Fitting an antibody to a cellobiose-specific IIB protein

The target is the cellobiose-specific IIB component of a Bacillota phosphotransferase system, which couples sugar uptake to phosphorylation.

Its sequence is: MKILLVCAAGMSTSLVAESMQDALSEAEKDWVISAEPSEQFHEVVSEYDVVLLGPQVRFKKDEFQEIAGVNIPVAVINTMDYGRCRGDHILQAAKELYKNKALGART

The binder is an antibody Fv that starts as: VH: QVQLVQSGPEVKKPGASVKVSCKASGYTFTSYDLSWVRQAPGQGLEWLGWISPSDGGTNYAQKFQGRVTMTTDTSTSTASMELRSLRSDDTAVYYCARDANVDDDDDDDDDDDDVPPWGQGTLVTVSS VL: DIQMTQSPVSLSASVGDRVTITCRASQSEVLGMNWYQQKPGRAPKLLIYYYDLLPTGGPSRFSGRGSETEFSLTISSLQPEDFATYYCQQSNRYDSTFGQGTKLEIK

Folding the sequences together gives this model.
Amino acid sequence: MKILLVCAAGMSTSLVAESMQDALSEAEKDWVISAEPSEQFHEVVSEYDVVLLGPQVRFKKDEFQEIAGVNIPVAVINTMDYGRCRGDHILQAAKELYKNKALGART
Amino acid sequence: QVQLVQSGPEVKKPGASVKVSCKASGYTFTSYDLSWVRQAPGQGLEWLGWISPSDGGTNYAQKFQGRVTMTTDTSTSTASMELRSLRSDDTAVYYCARDANVDDDDDDDDDDDDVPPWGQGTLVTVSS
Amino acid sequence: DIQMTQSPVSLSASVGDRVTITCRASQSEVLGMNWYQQKPGRAPKLLIYYYDLLPTGGPSRFSGRGSETEFSLTISSLQPEDFATYYCQQSNRYDSTFGQGTKLEIK
């Protein structure tokens, strides 16, 4: 699975991405978790399966979901998990987001 | 409305334990962390730890490691904090507080998300 | 752990003044920053969460800024109800700490 983290310009989500990488199981070790500033979203989004937005870019959720299309779910990261660097919680939320979008698409 | 209601005041002797409860209402209990914070008389705020009700995960301040246990009961929407081996300098008001989160609901006109409240506080007095 | 040093410890100001309170972190590993207001005999009240986010219904005269080790709370035009004690709180991967507080008094 390929997961895109999107943050505000000039902010780094590398610690969160690293924490999510550390939470991957052996079966998931080849998954891709990338952090990009919000200005890069249009250029990269089609390469990913799930998009997670940092709390400071939450206003763009609807816009980014429209750009990503129906097959790439977009959600805002829980501010407690983001500010506490809970990569395992964020990774689990990404998995559930992807699973629920696929189930919704079948109906 | 979001509400946190704490258990009543406690008077304890040194070496005893205390358990403070915090009952939550008005929101989805498992969606937000709870923090425990204390304030000794005339002093500032001191963080004890947080608990995630979704999985029971905790982080405790180093000062309280080994003396504090935080738990939740999702069936009653209740958080509990137990402090063991009490000392006189543990005399304080103990607060539970719901952490804030960015609301990503599909309804932007939902105005029932006021500033998340703290509990009313629980005075714990430790005296010999 | 990360120590937070607030300045000033106390401050006298007049209604209508612009006031800035600062917090300095002992290390650059801060991942979240909140600001609280507390009046005597009351529980603290959240003013700003995650660096600069204003809770729904919070007064817009409060703003947060900062990064890495330097953070500030600004009150753009002081109101009579703003005379209180203010605390910063950092969060990181492992723990959280409060600043020692700033008492804001009427001049």

The site centres on the target's helix and loop residues from Asn78 to His89. Around them lie Pro55, Gln56, Arg58 and Lys61, a strand carrying Val76, and a helix near the N terminus.

Binder residues are marked HC (heavy chain) or LC (light chain), and unmarked residues are the target's. Numbering is sequential along each chain. Each step is made on, and compared with, the best design so far, called the template. All structures and outcomes come from computation, not from an assay.

Does HC p.Ser31Pro/p.Asp33Ser/p.Asp55Ser with LC p.Tyr49Arg improve binding, or is it a liability? It's a major predicted liability. In the template, HC Asp33 forms salt bridges with Arg84 and Arg86, and HC Asp55 hydrogen-bonds to His89. Serine is short and uncharged, so losing these acids is a plausible cause, but the variant has no reliable pose in which to check.

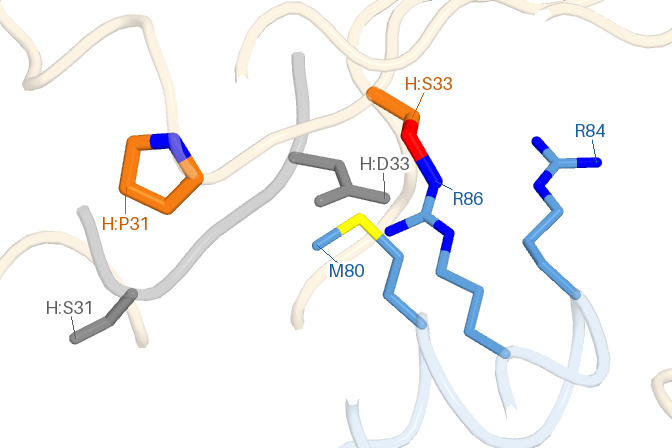
HC p.Asp33Ser/p.Ser31Pro beside Met80, Arg84 and Arg86, with old side chains gray, new ones orange and target residues blue. Each close-up shows one of several predicted models, with close polar atoms joined by dashes; the text goes by what most predictions agree on, which may be fewer bonds.

Is HC p.Ser31Asp with LC p.Glu29Asn/p.Gly32Ala harmful or helpful? Harmful, the prediction says. All three positions graze the target at most. Elsewhere, HC Asp33 stops packing against Arg84 and HC Asp55 loses His89, while other contacts form. No single cause stands out.

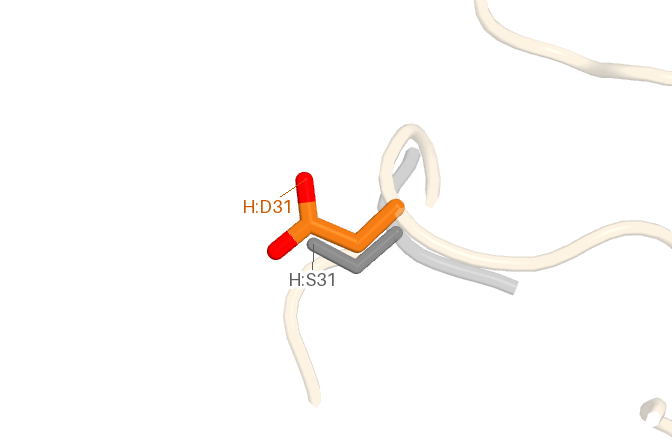
HC p.Ser31Asp, with the old binder laid onto the new pose and no target residue close enough to draw.

Does HC p.Asp99Glu/p.Val102Tyr undermine what the template already does well? No, it is predicted to build on it. The longer HC Glu99 keeps the salt bridge to Arg84 and now rests against that arginine instead of Met80. HC Tyr102 covers Arg58 and Thr79 as valine did, gives up Val76, and adds hydrogen bonds from its backbone to Thr79. Nearby, HC Asp104 gains a salt bridge to Lys61. The CDR-H3 loop seems better seated, though neither substitution can be credited alone. Both enter the template.

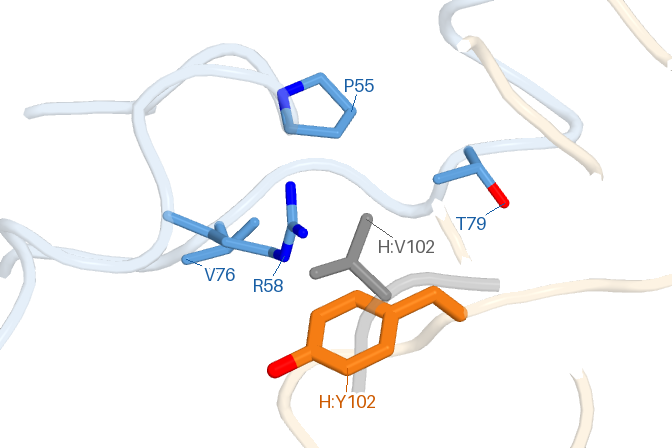
HC p.Val102Tyr beside Pro55, Arg58, Val76 and Thr79.

Does HC p.Asp104Met with LC p.Gly32His improve or worsen binding? It worsens predicted binding sharply. HC Met104 still lies against Lys61 and Val76, but loses aspartate's salt bridge to the lysine and its hydrogen bond to the valine backbone. This spot probably needs polar pairing as well as packing. LC His32 only brushes Thr79 and Gly83, though its bulk may also matter.

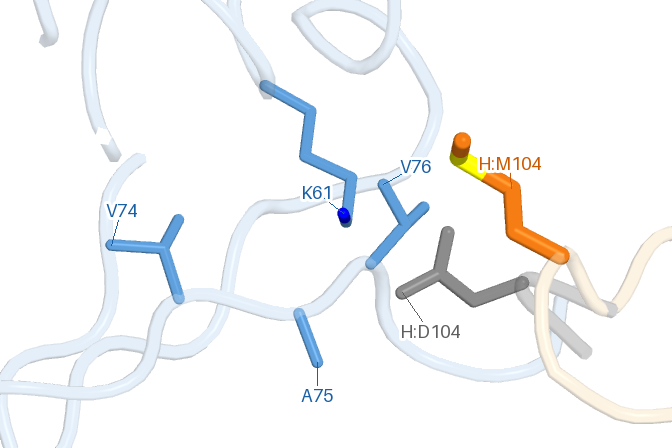
HC p.Asp104Met beside Lys61, Val74, Ala75 and Val76.

What is the consequence of LC p.Leu31Thr/p.Gly32Tyr/p.Tyr50Ser/p.Leu53Pro? Greatly reduced predicted binding. In the template, LC Leu31 rests on Gly83 and Cys85, LC Leu53 on Arg58, and LC Tyr50 across Pro55, Gln56, Thr79 and Tyr82. Shrinking all three probably strips away much of the light chain's packing surface, although the variant cannot be placed with confidence.

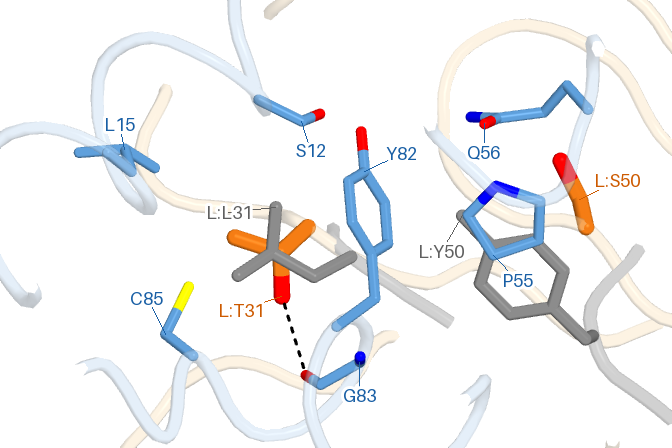
LC p.Leu31Thr/p.Tyr50Ser among target residues including Pro55, Gln56, Tyr82, Gly83 and Cys85.

Is HC p.Tyr32Glu/p.Tyr102Thr with LC p.Asn92Gln an improvement or a liability? It's a severe liability in the prediction, and no dependable pose emerges. HC Tyr32 and LC Asn92 sit at the fringe, whereas HC Tyr102 engages Arg58 and Thr79. That makes its loss the leading suspect, though an unproven one.

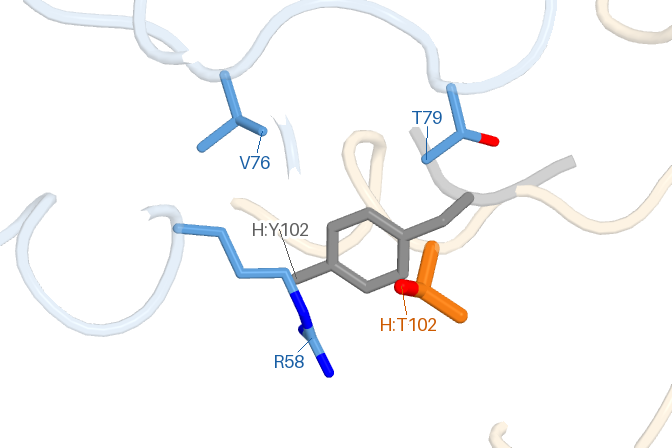
HC p.Tyr102Thr beside Arg58, Val76 and Thr79.

Is HC p.Ser35Ala/p.Asp55Tyr with LC p.Tyr50Asn harmful or helpful? Very harmful, as modelled. The substitutions remove the acid that bonds to His89 and the ring that spans Pro55 and Tyr82, a surface asparagine is probably too small to cover. The pose is uncertain, so the blame cannot be divided.

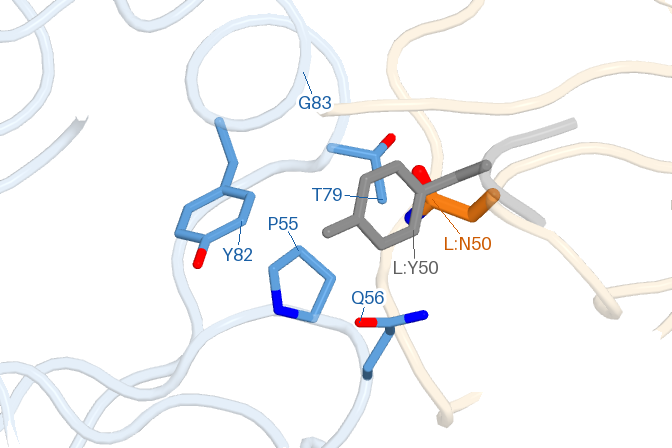
LC p.Tyr50Asn laid onto the earlier design's pose, beside Pro55, Gln56, Thr79, Tyr82 and Gly83.

Does HC p.Asp33Ser/p.Ser35Arg undermine the template? Yes, it is predicted to undermine it badly. HC Ser33 merely grazes Met80, and the aspartate's salt bridges to Arg84 and Arg86 are gone. HC Arg35 finds no lasting partner and puts positive charge near an already basic patch. HC Asp55 picks up Arg86, apparently too little to replace the missing acid.

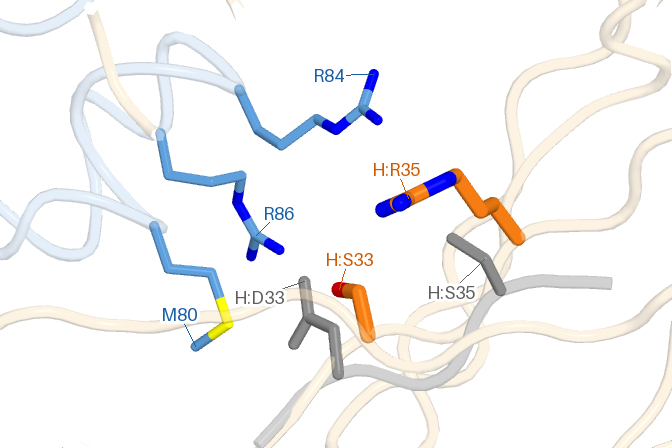
HC p.Asp33Ser/p.Ser35Arg beside Met80, Arg84 and Arg86.

Does HC p.Ser31Lys/p.Thr58Lys with LC p.Leu53Ile/p.Ser91Thr improve or worsen binding? It improves predicted binding, and all four substitutions are kept. LC Ile53 leans on Arg58 as leucine did, LC Thr91 just reaches Arg84, and neither lysine makes a firm contact. LC Arg93 even loses its contacts with Ser19 and Asp22. The contacts leave this gain unexplained.

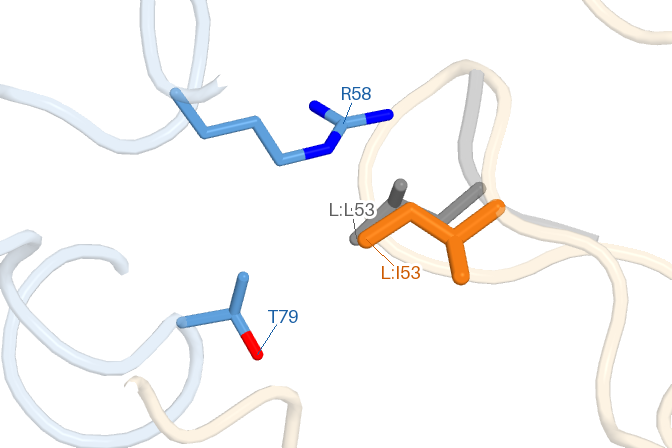
LC p.Leu53Ile beside Arg58 and Thr79.

What follows from HC p.Lys31Ser/p.Tyr102Val with LC p.Glu29Asn/p.Tyr51Phe? Reduced computed binding. LC Phe51 keeps Gln56 and adds Met11. HC Val102 still meets Arg58 and Thr79 but lacks tyrosine's backbone hydrogen bonds to Thr79. This fits the idea that the ring helps position the loop, though the other substitutions may contribute.

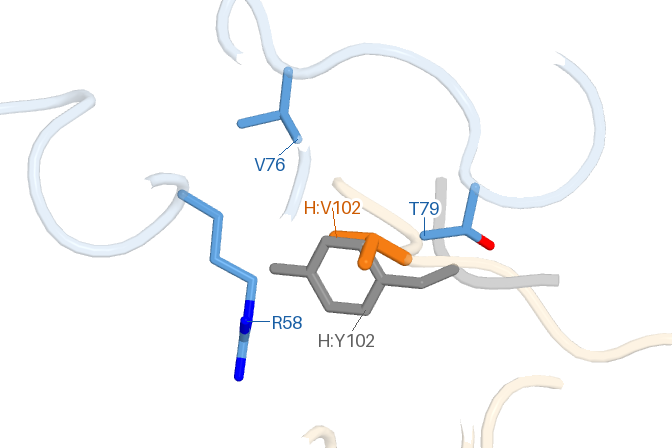
HC p.Tyr102Val beside Arg58, Val76 and Thr79.

Does LC p.Ile53Val/p.Arg93Phe improve binding, or is it a liability? It's a predicted liability. LC Phe93 spreads over Ser12, Leu15, Val16 and Gly83 through Cys85, but gives up arginine's salt bridge to Glu18. The shorter LC Val53 hardly reaches Arg58. The added hydrophobic contact apparently fails to repay those losses.

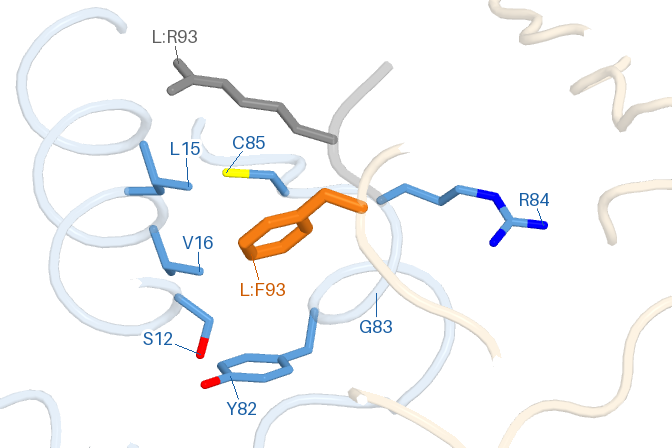
LC p.Arg93Phe among target residues including Ser12, Leu15, Val16, Arg84 and Cys85.

Is HC p.Tyr102Asp with LC p.Tyr50Ser/p.Tyr51Phe harmful or helpful? Harmful, by prediction. The pose shifts: HC Asp102 leaves Arg58 for Asn78, and LC Phe51 moves from Gln56 to Pro55 and Arg58. HC Asp102 and LC Ser50 both hydrogen-bond to Thr79, but these small polar residues seem unable to replace the broad packing of the tyrosines.

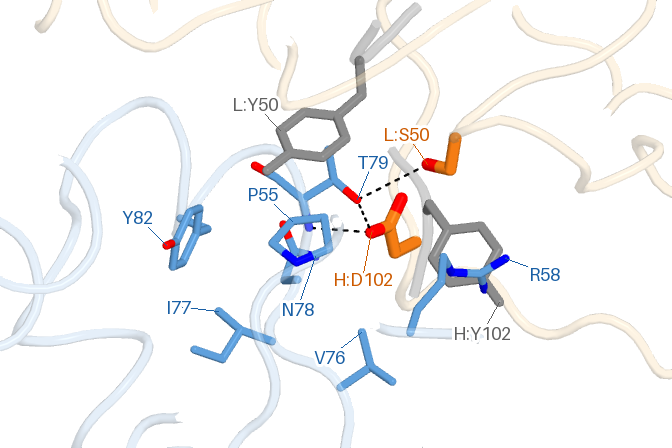
HC p.Tyr102Asp and LC p.Tyr50Ser among target residues including Pro55, Arg58, Asn78, Thr79 and Tyr82.

Does HC p.Ala100Val/p.Asp103Val undermine the template? Yes, modelled binding falls. HC Val100 only skims Thr79 and Met80, as alanine did, and HC Val103 loses aspartate's contact with Asn78. Their neighbours, HC Tyr102 and HC Asp104, lose hydrogen bonds to the target backbone, which suggests that the branched side chains disturb the loop's shape.

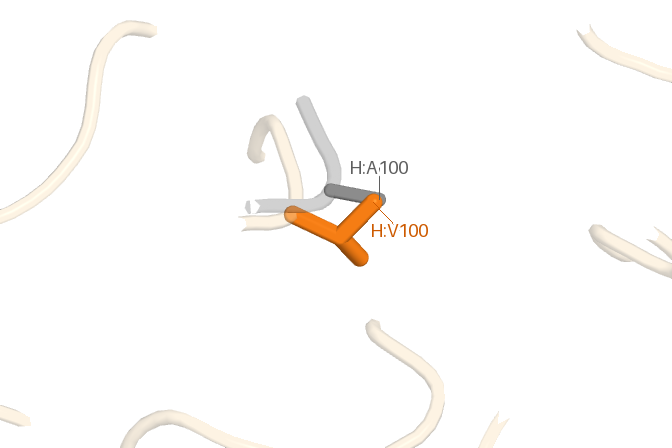
HC p.Ala100Val, with no target residue close enough to draw.

Does HC p.Ser52Asp with LC p.Glu29Lys/p.Met33Leu improve or worsen binding? It is predicted to improve it, and all three join the template. Where serine only brushed Arg86, HC Asp52 forms a salt bridge, and HC Trp50 now lies against the same arginine. LC Lys29 grazes Leu15, and LC Leu33 has no stable target contact. The new charge pair is the likeliest explanation, though it is not tested alone.

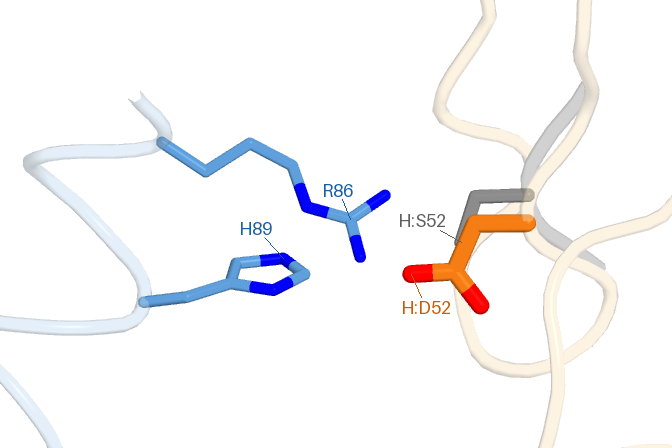
HC p.Ser52Asp beside Arg86 and His89.

What is the consequence of HC p.Gly57Ala with LC p.Asn92Ser? Essentially unaltered predicted binding, so the template stays. HC Ala57 comes just within reach of Arg86, and LC Ser92 keeps only a light touch on Gly83. Arg86 trades its salt bridge with HC Asp33 for one with HC Asp55, so gains and losses may cancel.

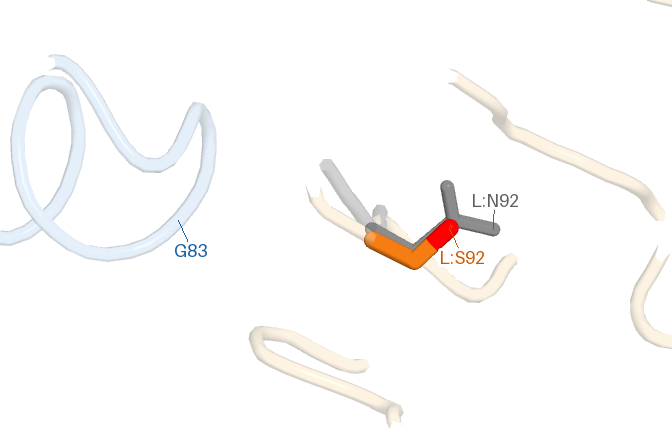
LC p.Asn92Ser beside Gly83.

The best design therefore carries HC p.Ser31Lys/p.Ser52Asp/p.Thr58Lys/p.Asp99Glu/p.Val102Tyr and LC p.Glu29Lys/p.Met33Leu/p.Leu53Ile/p.Ser91Thr. It is predicted to bind far better than the start, with moderate confidence in the modelled interface.

Its sequence is: VH: QVQLVQSGPEVKKPGASVKVSCKASGYTFTKYDLSWVRQAPGQGLEWLGWIDPSDGGKNYAQKFQGRVTMTTDTSTSTASMELRSLRSDDTAVYYCAREANYDDDDDDDDDDDDVPPWGQGTLVTVSS VL: DIQMTQSPVSLSASVGDRVTITCRASQSKVLGLNWYQQKPGRAPKLLIYYYDILPTGGPSRFSGRGSETEFSLTISSLQPEDFATYYCQQTNRYDSTFGQGTKLEIK

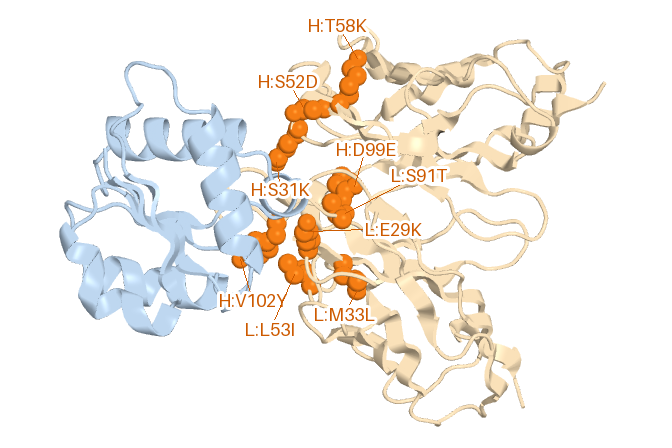
The final complex, with the target pale blue, the binder pale orange and side chains that differ from the start as orange spheres.

Against this target, the predictions favor acids facing the basic residues: HC Asp33, HC Asp52 and HC Glu99 around Arg84 and Arg86, backed by the ring of HC Trp50, and HC Asp104 at Lys61. HC Asp55 bonds to His89, while LC Arg93 supplies a positive charge for Glu18. They also favor broad aromatic packing, with HC Tyr102 on Arg58 and Thr79 and LC Tyr50 across Pro55 and Tyr82, flanked by aliphatic LC Leu31 and LC Ile53. In CDR-H3, they favor a shape that keeps HC Asn101, HC Tyr102 and HC Asp104 hydrogen-bonded to the target backbone.

Because every step combines substitutions, these preferences are inferences. With that caution, the predictions argue against neutralising HC Asp33 or HC Asp104, shrinking either central tyrosine, adding valines to CDR-H3, or trading a salt bridge for more hydrophobic contact.